A histidine sits midway along an exposed strand of this ZP domain-containing protein from Panagrolaimus, where a binder can both pair with its backbone and lean on its ring.

The target sequence is: MINFRLIFYGVILTFLSQNFVESQPSFEMDNGLIGVPDIQCNSDTIEMRFKTKKKFTGKIFVQGHYGNPECKVDYGQVAKDGRPVGGIKLSHGACDMDRQRMIRPEGMQFSTVIVISFHPLFVTKVDRAFHINCLYREADQTVNQELEVR

The starting minibinder, 63 residues long, is: QAQAQVFIFNLSADDDDDDDPEEISPSGNMPYTPRQRRRAKRLKRRFKRLAKQNGGPYLGALQ

Predicted structure:
Amino acid sequence: MINFRLIFYGVILTFLSQNFVESQPSFEMDNGLIGVPDIQCNSDTIEMRFKTKKKFTGKIFVQGHYGNPECKVDYGQVAKDGRPVGGIKLSHGACDMDRQRMIRPEGMQFSTVIVISFHPLFVTKVDRAFHINCLYREADQTVNQELEVR
Amino acid sequence: QAQAQVFIFNLSADDDDDDDPEEISPSGNMPYTPRQRRRAKRLKRRFKRLAKQNGGPYLGALQ
Repeated sequence: MINFRLIFYGVILTFLSQNFVESQPSFEMDNGLIGVPDIQCNSDTIEMRFKTKKKFTGKIFVQGHYGNPECKVDYGQVAKDGRPVGGIKLSHGACDMDRQRMIRPEGMQFSTVIVISFHPLFVTKVDRAFHINCLYREADQTVNQELEVR
Repeated sequence: QAQAQVFIFNLSADDDDDDDPEEISPSGNMPYTPRQRRRAKRLKRRFKRLAKQNGGPYLGALQ
């Protein structure tokens, strides 16, 4: 009689433990990025440009800020005239961009997370996120300019 | 002279936890700090959790 209870509990526990673990399916796209995106840290902006295997009809956006038109570029409206390229240009501090003073070397750092998405609704295997840091060293002239105000 | 440092993440929900984010420094001159690497690993874990949400990797979780 005890053995029946142990067998019953063993079956239930085995059944429950087998209900875990299901990797989410990834959507496959017949497209993707070619090479490394071109990222430019300008004096007042962060610029990113990229190339794709086929016409890009997806989106590029700042993570968490898709509701702000300044923080995204949507290529879904370029259907027939799409190009296998895309990009985004962000003003420093825009889209909740992280801004930090550096100590060694002295300067400023601007950081953002940009997502390139190929499917309108789902994350795909070819989607990428980019944690970008632009580092700006302090120039000697900045200190001297403040002393020579005239 | 500005320098760009970049971490690249797969957003797939595939079950491969051992891979670090791919590092790319287009300028190539400044190594990533331990703090930057830890922040990148936290971000990777966040994306992985969002990709496992419900019955599919809904893009809205990143938006």

All structures and outcomes here come from computation, not from experiment. The binder lays a strand alongside target Ala129 to Leu135, including that histidine, His131. Its helix rests against the sheet, and its tail reaches the target loops around Tyr66 and Val123. Each trial makes substitutions in the best binder so far, the parent sequence.

Ala13Leu enlarges a loop residue with no lasting target contact. If we introduce it, predicted binding holds steady, and the parent stays. The leucine meets target Gln24 and makes a backbone hydrogen bond to it, but losses at binder Asn10, Ser12 and Gln36 may cancel the gain.

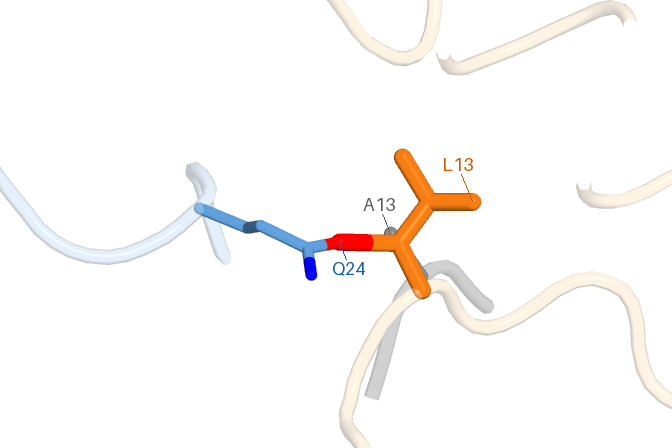
Ala13Leu beside target Gln24, with the old side chain gray, the new one orange and the target blue. Here and below, any dashes link polar atoms that lie close in one sampled model; the description keeps to bonds found in a majority of the models.

Asp14Glu lengthens an acidic loop residue that grazes target Lys125. The prediction is that binding is essentially unchanged, so it is not kept. Glutamate finds no stable partner, suggesting that extra reach offers little here.

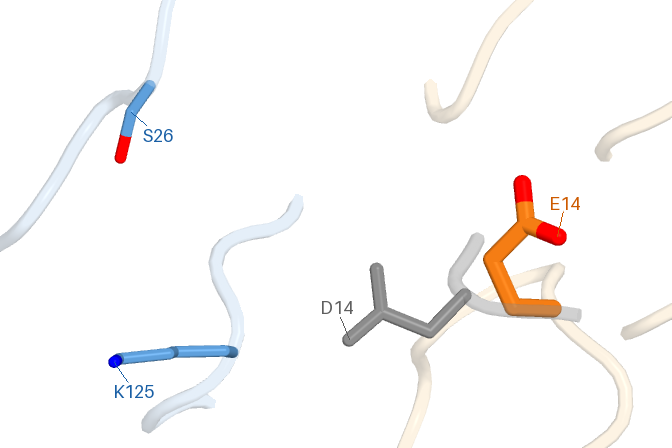
Asp14Glu with target Ser26 and Lys125.

Gln1Phe/Gly55Leu alters residues that brush target Leu135 and Arg137, and target Gln24, respectively. Swapped into the parent sequence, the pair leaves modelled binding about the same and is dropped. Neither hydrophobic side chain finds a snug seat, and the tail loses backbone bonds to target Leu121 and Val123.

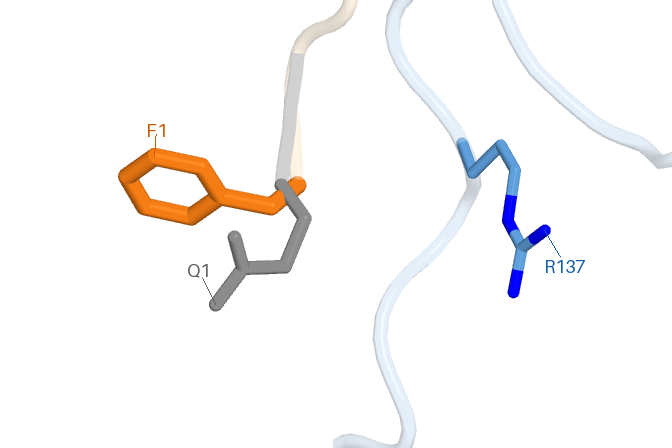
Gln1Phe with target Arg137.

Ala4Leu/Phe7Trp/Leu11Ser changes an alanine near target Ile39, a phenylalanine paired with target His131, and a leucine lying against target Asp127 to Ala129. If we introduce these, we expect far looser binding. No reliable complex emerges, so crowding along the strand and lost leucine packing are only possible explanations.

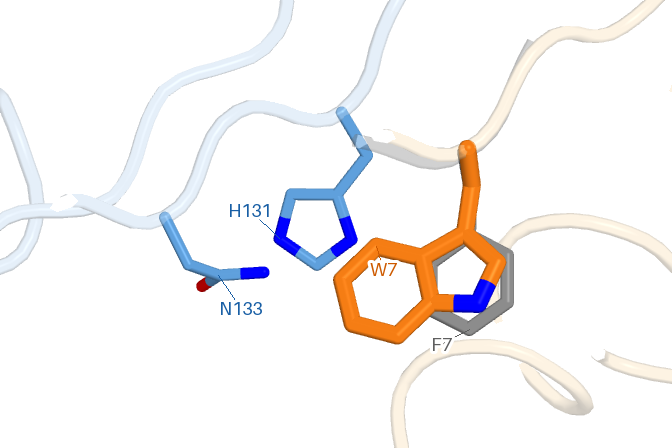
Phe7Trp with target His131 and Asn133.

Arg46Tyr replaces a helix residue that just reaches target Gln63. The prediction is that it strengthens binding, and it joins the parent sequence. Tyrosine touches that glutamine just as lightly, while binder Phe47 loses contact with it, so the contacts do not explain the gain.

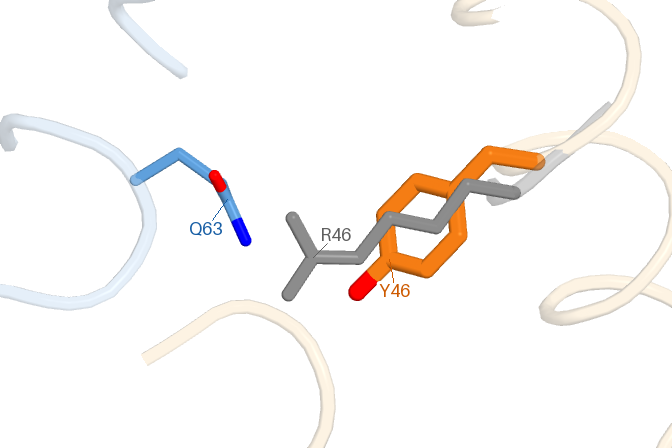
Arg46Tyr with target Gln63.

In Ala2Leu/Leu11Phe/Met30Leu, the alanine rests on target Cys41 and Tyr136, the leucine on target Val123 and Asp127 to Ala129, and the methionine on target Pro105 and Leu135. Swapped in, the set severely impairs predicted binding. The binder cannot be placed with confidence, perhaps because positions 2 or 11 lack room.

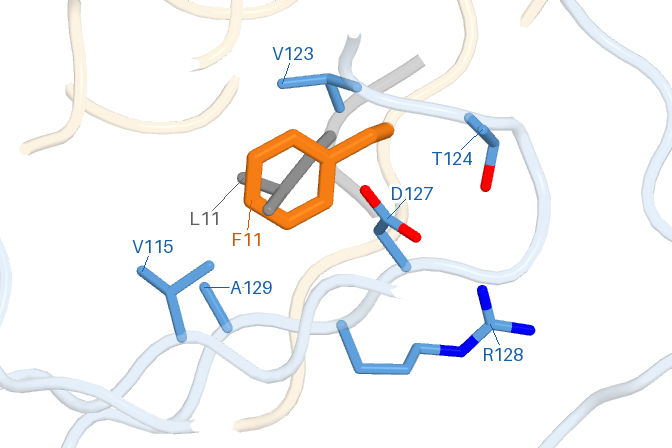
Leu11Phe with target Val115, Val123, Thr124 and Asp127 to Ala129.

Phe7Ser/Tyr46Ser/Pro57Tyr changes the backbone partner of target His131, the tyrosine near target Gln63, and a proline against target Val123. If we introduce it, computed binding loosens. The backbone bonds survive, and binder Tyr57 reaches target Gln24, Pro25 and Phe122. Losing the aromatic rings at 7 and 46, or the proline's rigidity, may outweigh those additions.

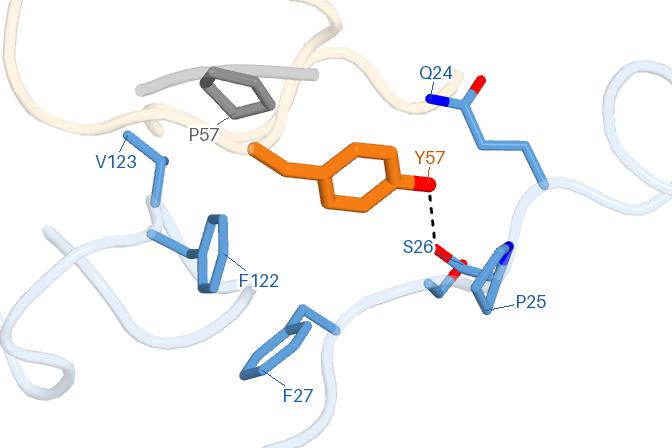
Pro57Tyr with target Gln24 to Phe27, Phe122 and Val123.

Gln5Asn/Met30Tyr involves two residues touching target Leu135; the glutamine also pairs with target Asn133, and the methionine meets target Pro105. The expectation is stronger binding, and both are carried forward. The shorter amide adds a hydrogen bond to target Asn133, while tyrosine covers target Leu135. That bond may help, though neither substitution is tested alone.

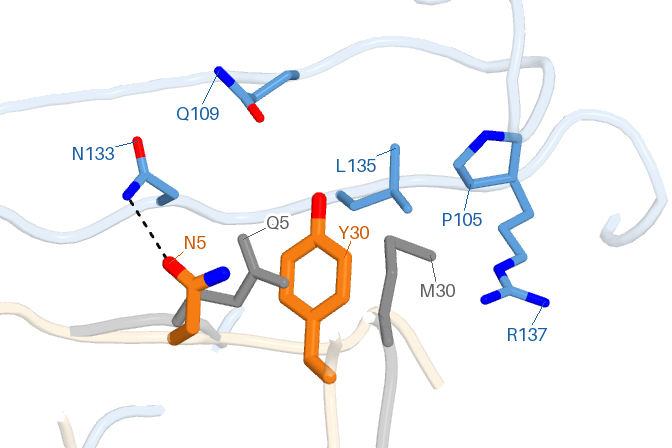
Gln5Asn/Met30Tyr with target Pro105, Gln109, Asn133, Leu135 and Arg137.

Ile8Val/Ser25Pro/Lys52Arg trims a strand residue lying on target Arg128 and Phe130 and changes two without regular contacts. Swapped into the parent sequence, it boosts predicted binding and is kept. Valine, which suits strands, retains target Phe130. Binder Ala4 now meets target Ile39, and binder Asn5 gains target Leu135 while rearranging its bonding to target Asn133. The strand may sit better, or proline may stiffen its loop.

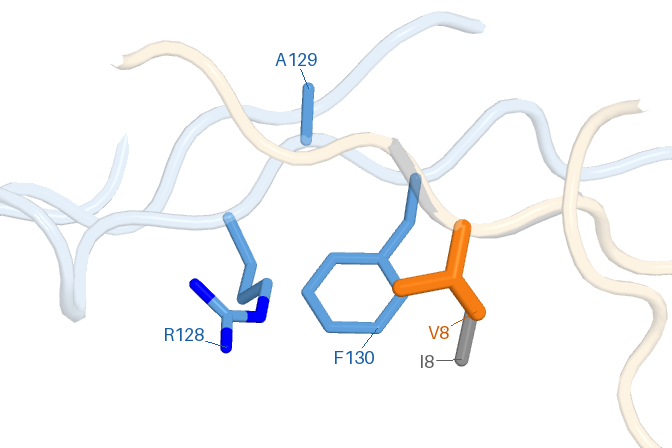
Ile8Val with target Arg128, Ala129 and Phe130.

In Phe7Ile/Arg35Tyr/Leu59Ile, the phenylalanine leans on target His131, the arginine skims target Gln100, and the leucine nestles among target Phe61, Ser117 and Leu121 to Val123. If we introduce these, modelled binding is far looser. There is no trustworthy complex to inspect, but isoleucine might fit poorly at either packed position.

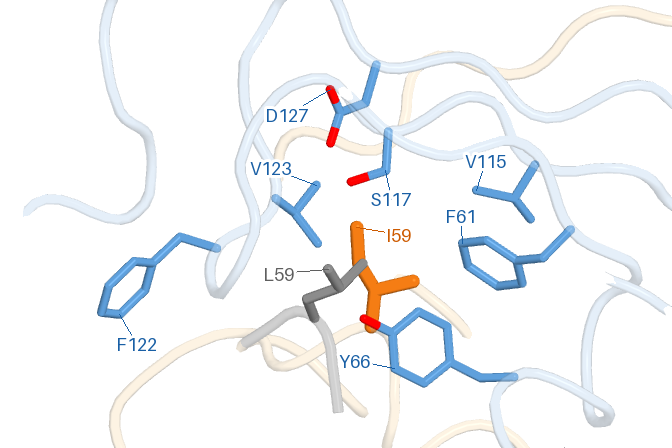
Leu59Ile with target Phe61, Tyr66, Ser117, Phe122, Val123 and neighbours.

Gln3Leu/Gly56Ile/Pro57Leu changes the backbone partners of target Leu135 and Val123, plus a glycine near target Gln24. The prediction is that it greatly weakens binding. Both pairings persist and binder Ile56 meets target Pro25 and Phe122, but binder Ala4, Asn5 and Tyr30 lose packing. The tail may depend on the turn geometry that glycine and proline allow.

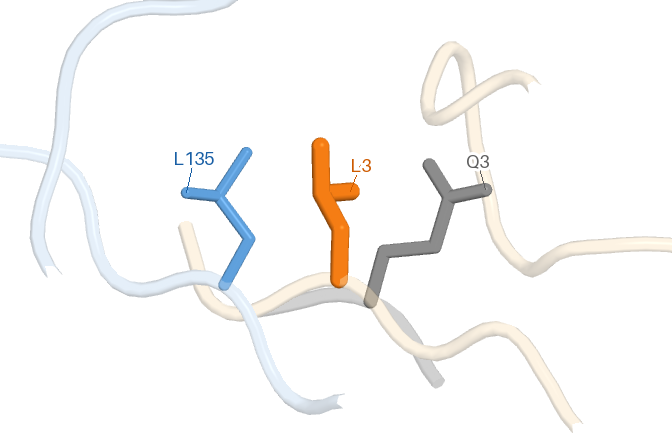
Gln3Leu with target Leu135.

In Ser12Thr/Arg35Glu/Tyr58Pro, the serine rests on target Lys125, the arginine grazes target Gln100, and the tyrosine brushes target Leu121 and Val123. Swapped in, the set boosts computed binding and enters the parent sequence. Threonine, with its extra methyl, spans target Val123 to Lys125, while the other two remain peripheral. Broader packing is a plausible cause, as is a stiffer tail.

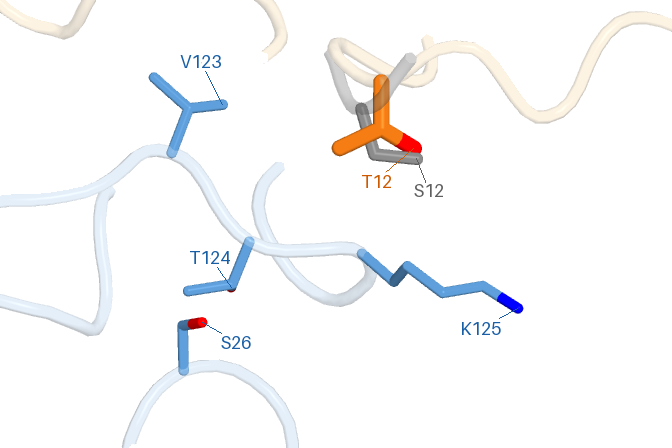
Ser12Thr with target Ser26, Val123, Thr124 and Lys125.

Asn5Gln/Val8Ile/Tyr30Met restores starting residues where the parent touches target Asn133 and Leu135, Phe130, and Pro105, respectively. If we introduce it, we expect much looser binding. Methionine reaches further, to target Leu135 and Arg137, but the extra bond to target Asn133 disappears, as does binder Phe7's packing on target His131. Those strand contacts seem to matter more.

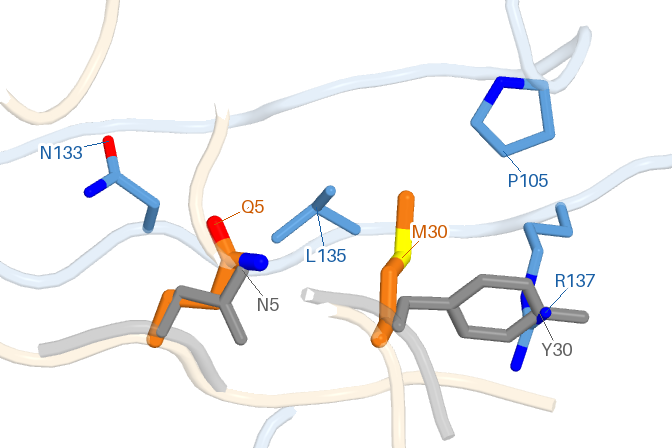
Asn5Gln/Tyr30Met with target Pro105, Asn133, Leu135 and Arg137.

Ala4Ser/Leu11Phe alters the alanine on target Ile39 and the leucine on target Asp127 to Ala129. The expectation is that it sharply weakens binding. Phenylalanine adds target Val115 and Val123, but serine scarcely reaches target Ile39, and binder Asn10 loses its hydrogen bond to target Arg128. Polarity at 4 or bulk at 11 could unsettle the strand.

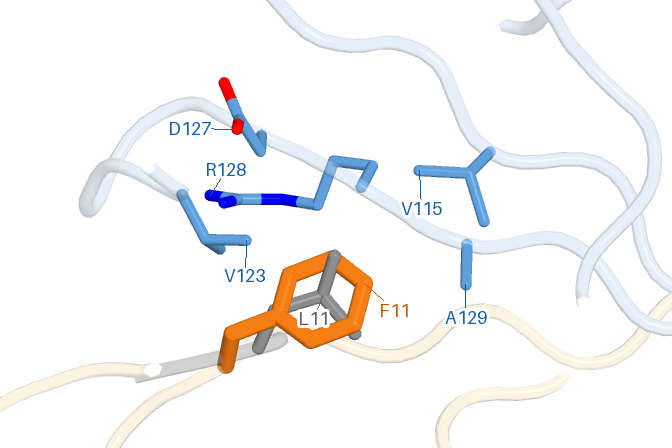
Leu11Phe with target Val115, Val123 and Asp127 to Ala129.

Gln3Gly/Asn5His/Phe9Gln changes the residues paired with target Leu135, Asn133 and Ala129; the phenylalanine also presses on target His131. Swapped into the parent sequence, it greatly impairs predicted binding. The strand slips by two residues, so binder His5 pairs with target Leu135 and binder Gln9 with target His131. A flexible glycine and the missing ring may permit that slide.

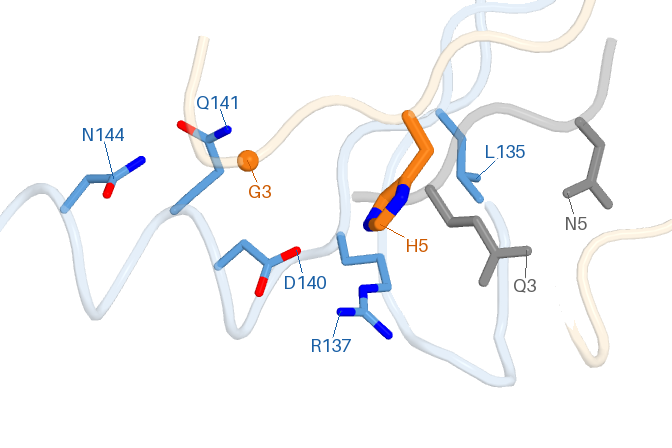
Asn5His/Gln3Gly with target Leu135, Arg137, Asp140, Gln141 and Asn144, the old binder laid onto the new pose.

In Ala4Gly/Thr12Glu/Gln36Asn, the alanine touches target Ile39, the threonine lies along target Val123 to Lys125, and the glutamine hydrogen-bonds to target Gln109. If we introduce these, computed binding is far looser. No dependable arrangement is found; glycine may destabilize the strand, glutamate may pack poorly, or asparagine may fall short of its partner.

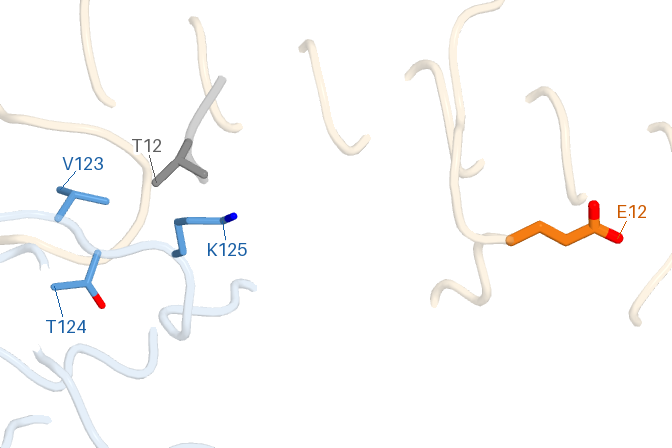
Thr12Glu with target Val123, Thr124 and Lys125, the variant laid onto the earlier design's pose.

The best design carries Gln5Asn/Ile8Val/Ser12Thr/Ser25Pro/Met30Tyr/Arg35Glu/Arg46Tyr/Lys52Arg/Tyr58Pro. It is predicted to bind far better than the start, with a confidently modelled interface.

Its sequence is: QAQANVFVFNLTADDDDDDDPEEIPPSGNYPYTPEQRRRAKRLKRYFKRLARQNGGPPLGALQ

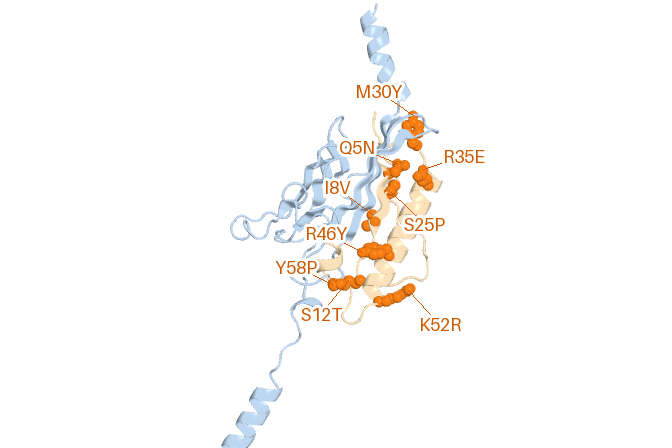
The final complex, with the target pale blue, the binder pale orange and side chains that differ from the start as orange spheres.

The predictions favor a binder strand whose positions 3, 5, 7 and 9 pair with target Leu135, Asn133, His131 and Ala129. The preferred strand has alanine at 4 against target Ile39, a short amide at 5, valines at 6 and 8 on target Phe130, and phenylalanines at 7 and 9 around target His131. Leucine at 11 and threonine at 12 extend the packing onto the adjoining target loop.

On the helix, the favored design has tyrosine at 46, the only gain traced to a single substitution, and keeps binder Gln36 bonded to target Gln109 and binder Arg39 in a salt bridge with target Asp98. Its tail retains Gly56, Pro57 and Leu59, the last two against target Val123.

Because the losses all come from combined substitutions, the cautions are tentative. The predictions disfavor replacing binder Ala4 or Leu11, removing the strand's aromatic rings, putting glycine in the strand, and swapping the tail's Gly56 and Pro57 for bulky residues, even when that adds contacts.